The target is a MarR-family transcriptional regulator from Pseudomonadota, possibly a single domain of the full protein. The binding site combines the target's last helix with the long, proline-rich tail that follows it, plus a small patch earlier in the chain.

Target sequence: MPAFHNLSKLYARPGFLLRRAHQISAAVFEDECRSVGLTPAQFGVLSVLRASPGLDQSTLARALGFDKVTVLRVLRGLETRGLIERVPAPSSRRNLSISLSPEGLALLKQAQEPAERAYSRLMAPLDNTQQNQLVQLLQLLTAGLEDEARAPFVPPAQDTDEPRGMPGAK

We start from a three-helix minibinder of 81 residues: MSEEEEEIYEDFLAEMRSIGYNLSIMIRLKALQLEEPIKRRLKKAREKYKDYPEFQKYIEKMEKKLDEAVEKLEEEEAAEQ

Every structure and binding outcome here is computed, not measured. Each trial makes one or more swaps in the parent, meaning the best binder design so far.

## Trial 1: L13R

Compare the L13R variant with the parent: which is predicted to bind more tightly?

Result: The L13R variant, which becomes the parent.

Leu13, in the binder's first helix, rests against the target's Pro163. Arginine instead lies along Met166 and hydrogen-bonds to the backbone of Pro167 and Gly168. An extended tail leaves backbone carbonyls exposed, which plausibly suits a long hydrogen-bond donor. The pose also shifts, bringing the binder's Phe12 against the target's Pro167.

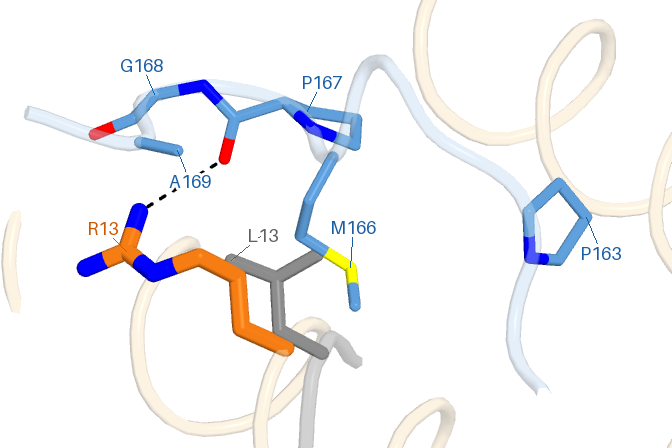
L13R near the target's Pro163 and Met166 to Ala169, with the old side chain gray, the new one orange and target residues blue. Each close-up shows one of several predicted models, with close polar atoms joined by dashes; the text counts only contacts that most of the models share.

## Trial 2: Y9K+R13L+E80A

Does predicted binding get better or worse with Y9K+R13L+E80A?

Result: Worse, most likely, so the parent stays.

Leucine at 13 returns to the target's Pro163, giving up arginine's hydrogen bonds. Lys9 bonds to the backbone of the target's Pro167 but lacks the ring that Tyr9 lays against Pro167 and Gly168. Position 80, in the third helix, has no lasting contact either way. Undoing L13R probably contributes, though the swaps aren't separated.

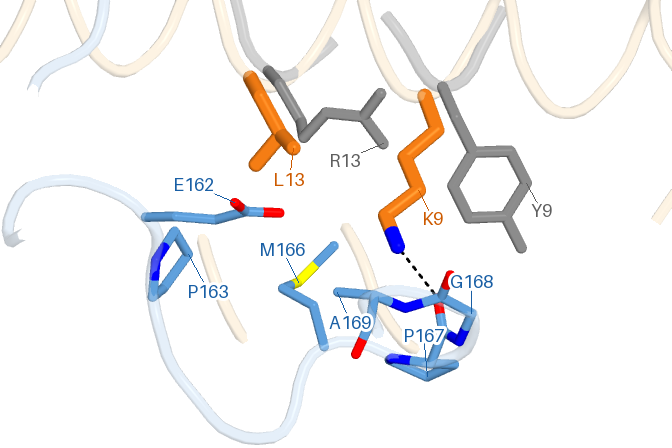
R13L and Y9K beside the target's Glu162, Pro163 and Met166 to Ala169.

## Trial 3: E54L

Is E54L predicted to improve on the parent?

Result: No, it is roughly equal, and is not kept.

Glu54, in the binder's third helix, touches the target's Pro167. Leucine might seem a natural partner for proline, but it only grazes the ring. The binder's Glu3 also loses its salt bridge to the target's Arg94, at no apparent cost.

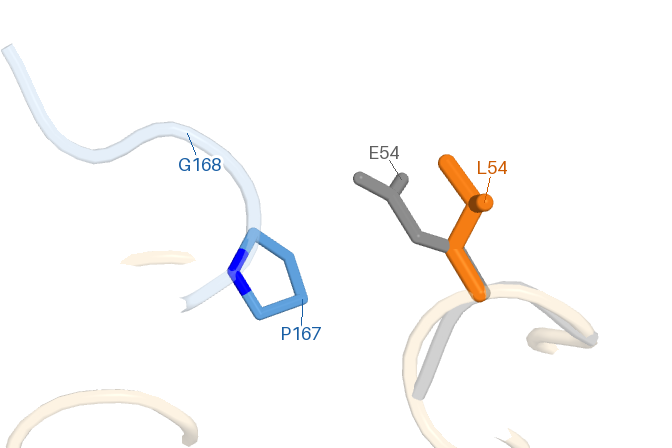
E54L beside the target's Pro167 and Gly168.

## Trial 4: A14Y

After A14Y, how well is the binder expected to bind?

Result: Probably about as well as before, so Ala14 stays.

This first-helix alanine touches the target's Arg62. Tyrosine also reaches Val154 and Thr59, hydrogen-bonding to the latter. There is evidently room for a ring, but the binder's Glu10 now sits near the target's Asp56, and repulsion between the two acids may offset any gain.

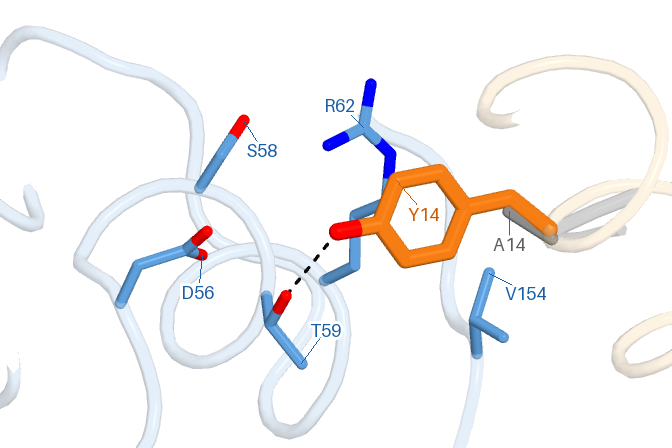
A14Y among the target's Asp56, Ser58, Thr59, Arg62 and Val154.

## Trial 5: L23K

Which is predicted to bind more tightly, the L23K variant or the parent?

Result: Neither; they look equivalent, and the parent stands.

Leu23, in the first helix, leans on the target's Asp161. Lysine adds a salt bridge and a hydrogen bond to that residue's backbone. However, the binder's Lys65 loses touch with Asp161, so one lysine may simply be replacing another.

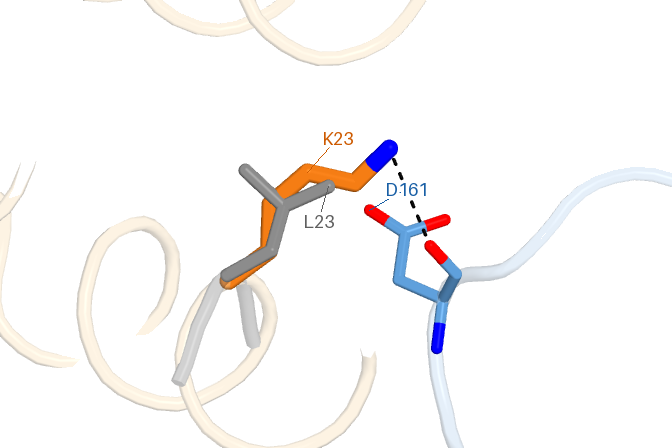
L23K next to the target's Asp161.

## Trial 6: A14F+P37Y

Does A14F+P37Y strengthen or weaken predicted binding?

Result: Most likely neither, and both swaps are dropped.

Phe14 extends alanine's reach from the target's Arg62 to Thr59 and Val154. In the second helix, Tyr37 keeps proline's contact with the target's Gly144 and adds hydrogen bonds to the backbone of Glu146 and Asp147. Losses may balance these gains: the binder's Asp11 gives up its salt bridge to Arg62, and Ser18 its hydrogen bond to the target's Phe153.

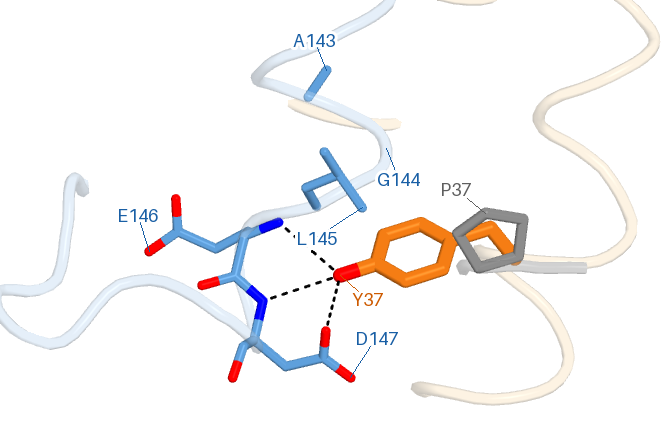
P37Y alongside the target's Ala143 to Asp147.

## Trial 7: E7L+F12M+K61R

Is E7L+F12M+K61R a predicted improvement on the parent?

Result: No, a step backward, so none is kept.

Position 7 has no stable contact before or after. Met12 loses the contact that Phe12's ring makes with the target's Pro167. In the third helix, Lys61 lies against the target's Pro163 and bonds to the Arg164 backbone, whereas arginine bonds only to the Gly165 backbone. Losing either proline contact could loosen the tail.

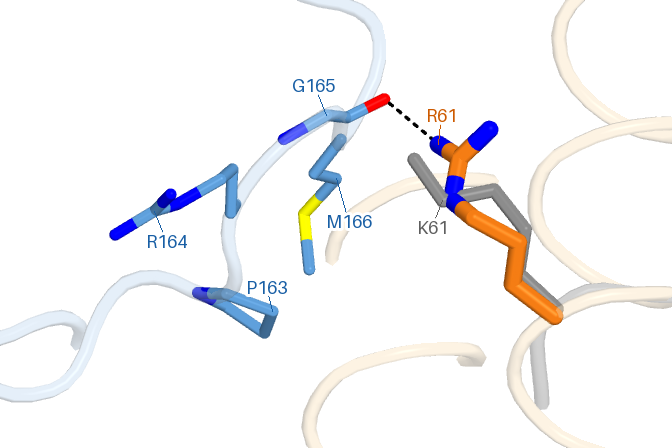
K61R beside the target's Pro163 to Met166.

## Trial 8: E7R+K61R+M62E

How well should the binder bind after E7R+K61R+M62E?

Result: Probably less well than before, so the parent remains.

Arg7 finds no regular partner. Arg61 keeps the bond to the target's Arg164 backbone but again leaves Pro163. The binder's Met62, in the third helix, lies against the target's Glu162 and Pro163, and glutamate loses both. An acid is plausibly a poor match for another acid and a nonpolar ring, though the blame cannot be assigned to one swap.

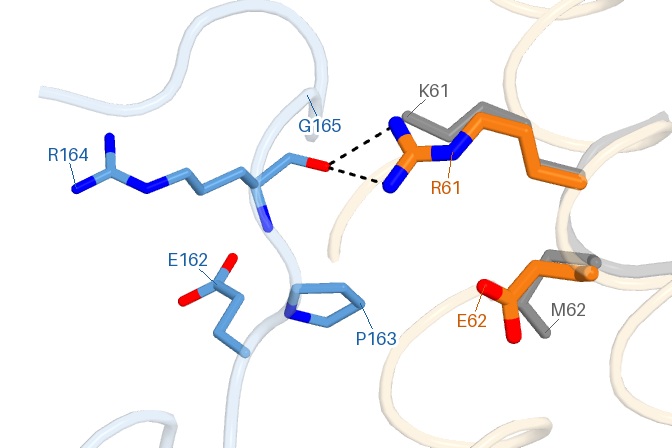
K61R and M62E near the target's Glu162 to Gly165.

## Trial 9: E3D+E7D+N22D

Compare E3D+E7D+N22D with the parent: which has the tighter predicted binding?

Result: Neither; they look alike, and the parent is retained.

The salt bridge to the target's Arg94 passes from the binder's Glu3 to Asp7, one helical turn along, while Asp3 still touches that arginine. Asp22 stays against the target's Ala143 but loses asparagine's hydrogen bond to its backbone, as expected for a side chain with no donor.

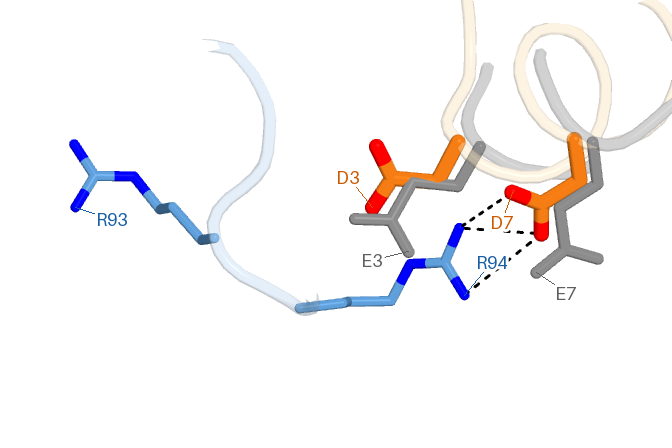
E3D and E7D near the target's Arg93 and Arg94.

## Trial 10: E10R+F12I

Is binding predicted to get better or worse with E10R+F12I?

Result: Worse, most likely, and the pair is discarded.

Glu10, in the first helix, only brushes the target's Arg62, whereas arginine forms a salt bridge with Asp56. Ile12, like methionine earlier, fails to hold the target's Pro167. Aromatic rings pair well with proline, so losing Phe12 may outweigh the new charge pair.

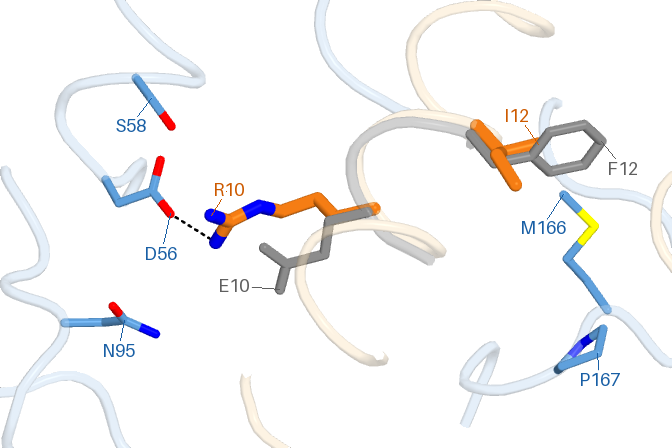
E10R and F12I with the target's Asp56, Ser58, Asn95, Met166 and Pro167.

## Trial 11: E10D+M62F

Would E10D+M62F be an improvement on the parent?

Result: Yes, a predicted improvement, and both swaps carry forward.

Asp10 forms the salt bridge with the target's Arg62 that glutamate does not, although the binder's Asp11 loses its own. The binder's Phe62 meets the same target residues as methionine, Glu162 and Pro163. A rigid, flat ring may fit the proline more snugly, but this trial cannot divide the credit.

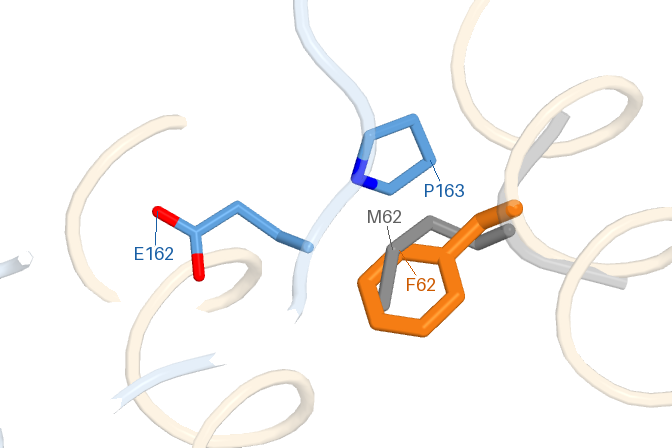
M62F against the target's Glu162 and Pro163.

## Trial 12: S18R+F62M+E77A

After S18R+F62M+E77A, how does predicted binding look?

Result: Probably far weaker than before, so the parent stays.

Ser18, in the first helix, hydrogen-bonds to the backbone of the target's Phe153. Arginine trades that for a salt bridge and backbone hydrogen bond with Glu146, and touches Pro152 and Val154. The binder's Arg40 loses its bond to the target's Gly144. Met62 keeps phenylalanine's partners, and third-helix position 77 stays off the interface. The contacts alone don't explain so large a drop.

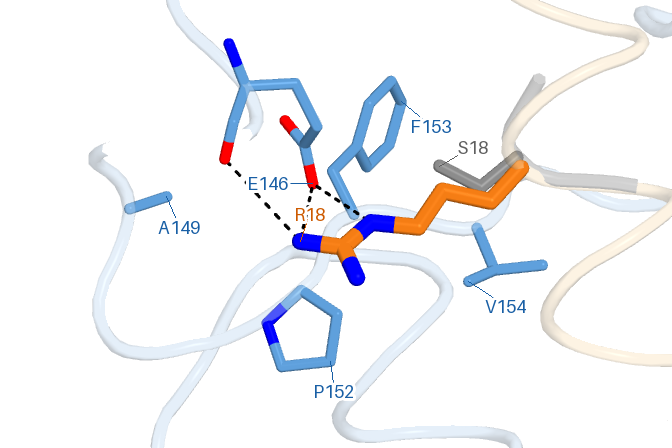
S18R among the target's Glu146, Ala149 and Pro152 to Val154.

## Trial 13: S18R

Which is expected to bind more tightly, the variant with S18R alone or the parent?

Result: The parent, which keeps Ser18.

Arg18 again exchanges the target's Phe153 for Glu146, Pro152 and Val154. The binder's Arg40 loses the target's Gly144, and Arg41 leaves Glu146 while pairing with Asp147, so in this setting the newcomer may be disturbing its neighbours. The drop is smaller than in trial 12, which points to a benefit from the binder's Phe62, although E77A also differs.

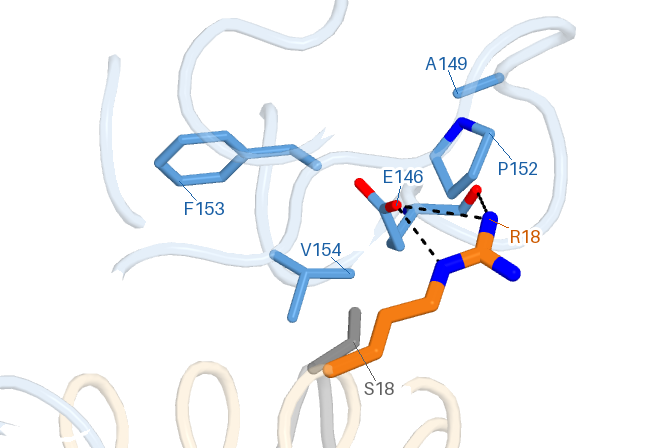
S18R alone, with the target's Glu146, Ala149 and Pro152 to Val154.

## Trial 14: G20R+Y58W

Does G20R+Y58W make predicted binding better or worse?

Result: Worse, most likely, so neither is adopted.

Gly20, in the first helix, makes a backbone-to-backbone hydrogen bond with the target's Asp161. Arginine still bonds to that backbone but puts bulk against Asp161 and Pro163. In the third helix, Trp58 keeps most of tyrosine's contacts but loses the target's Gly165 and the hydrogen bond to Pro163. Either larger side chain could be crowding the tail.

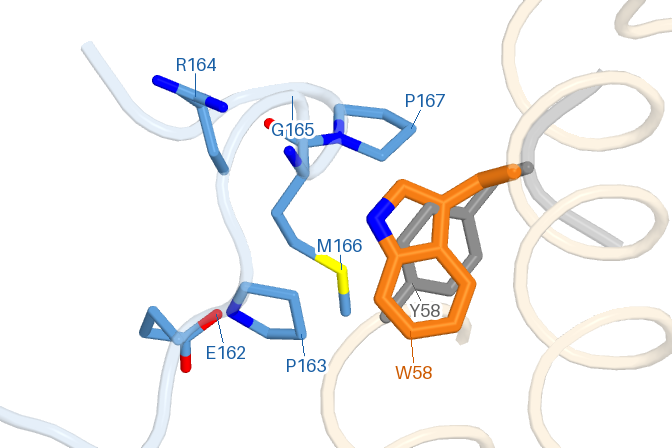
Y58W along the target's Glu162 to Pro167.

## Trial 15: A14W+S18R+N22T

Is A14W+S18R+N22T predicted to improve on the parent?

Result: Yes, an improvement, and this variant becomes the parent.

Trp14 reaches beyond the target's Arg62 to Thr59 and Val154. Arg18 engages Glu146, Pro152 and Val154 as in earlier trials, and now also bonds to the Ala149 backbone. Thr22 preserves asparagine's hydrogen bond to the target's Ala143, which the binder's Tyr21 now touches too.

S18R alone is unfavorable, and other rings at 14 bring no clear gain. The swaps may cooperate, perhaps because Trp14 and Arg18 share Val154, but neither A14W nor N22T is tested alone.

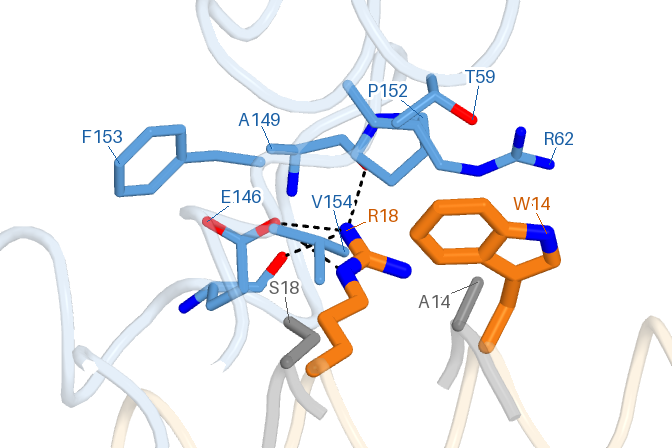
S18R and A14W with the target's Thr59, Arg62, Glu146, Ala149 and Pro152 to Val154.

## Trial 16: I25L+Q33D+R41K

How well is the binder predicted to bind after I25L+Q33D+R41K?

Result: Probably much less well than before, so all three are rejected.

Ile25, in the first helix, spans the target's Gln139 and Ala143, while leucine reaches only Gln139. In the second helix, the shorter, charged Asp33 loses glutamine's contact with the target's Leu140, and Lys41 touches Asp147 just as arginine does. The binder's Tyr21 also leaves Ala143. Together, these modest-looking swaps seem to loosen the fit against the target's helix.

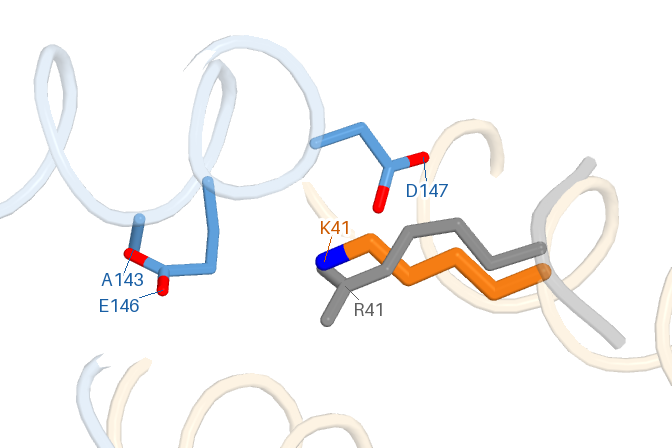
R41K near the target's Ala143, Glu146 and Asp147.

## What this target wants

The best design overall comes from trial 15 and carries E10D+L13R+A14W+S18R+N22T+M62F. Its predicted binding is far better than that of the starting design, and its interface is modelled with confidence.

Final sequence: MSEEEEEIYDDFRWEMRRIGYTLSIMIRLKALQLEEPIKRRLKKAREKYKDYPEFQKYIEKFEKKLDEAVEKLEEEEAAEQ

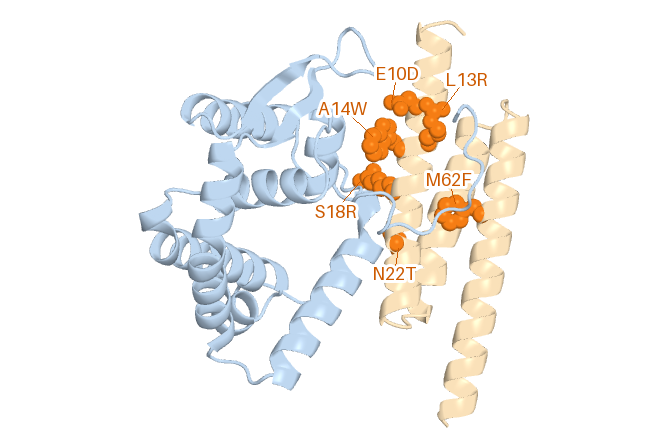
The final complex, with the target pale blue, the binder pale orange and side chains that differ from the start as orange spheres.

The predictions favor a binder that holds the target's tail with rings and backbone hydrogen bonds. The binder's Tyr9, Phe12, Tyr58 and Phe62 supply rings for the target's Pro163 and Pro167, and Tyr21 covers Phe153 and Pro155. The binder's Arg13, Arg17 and Lys61 donate hydrogen bonds to the tail's backbone, while tiny Gly20 lets the two backbones meet. Of these choices, only Arg13 is shown to help by a single swap.

Along the target's last helix, the models favor keeping the binder's Ile25 against Ala143, Gln33 against Leu140, and Arg40 paired with Asp147. Trp14, Arg18 and Thr22 are best taken as a set. The binder's Asp10 is less certain, since its salt bridge does not persist in the final model.

The predictions argue against adding Arg18 alone, and against combinations that remove the ring at binder position 12, put an acid at 62 or arginine at 61, or enlarge 20 and 58. A new salt bridge is no guarantee of better predicted binding, especially when it displaces an existing contact.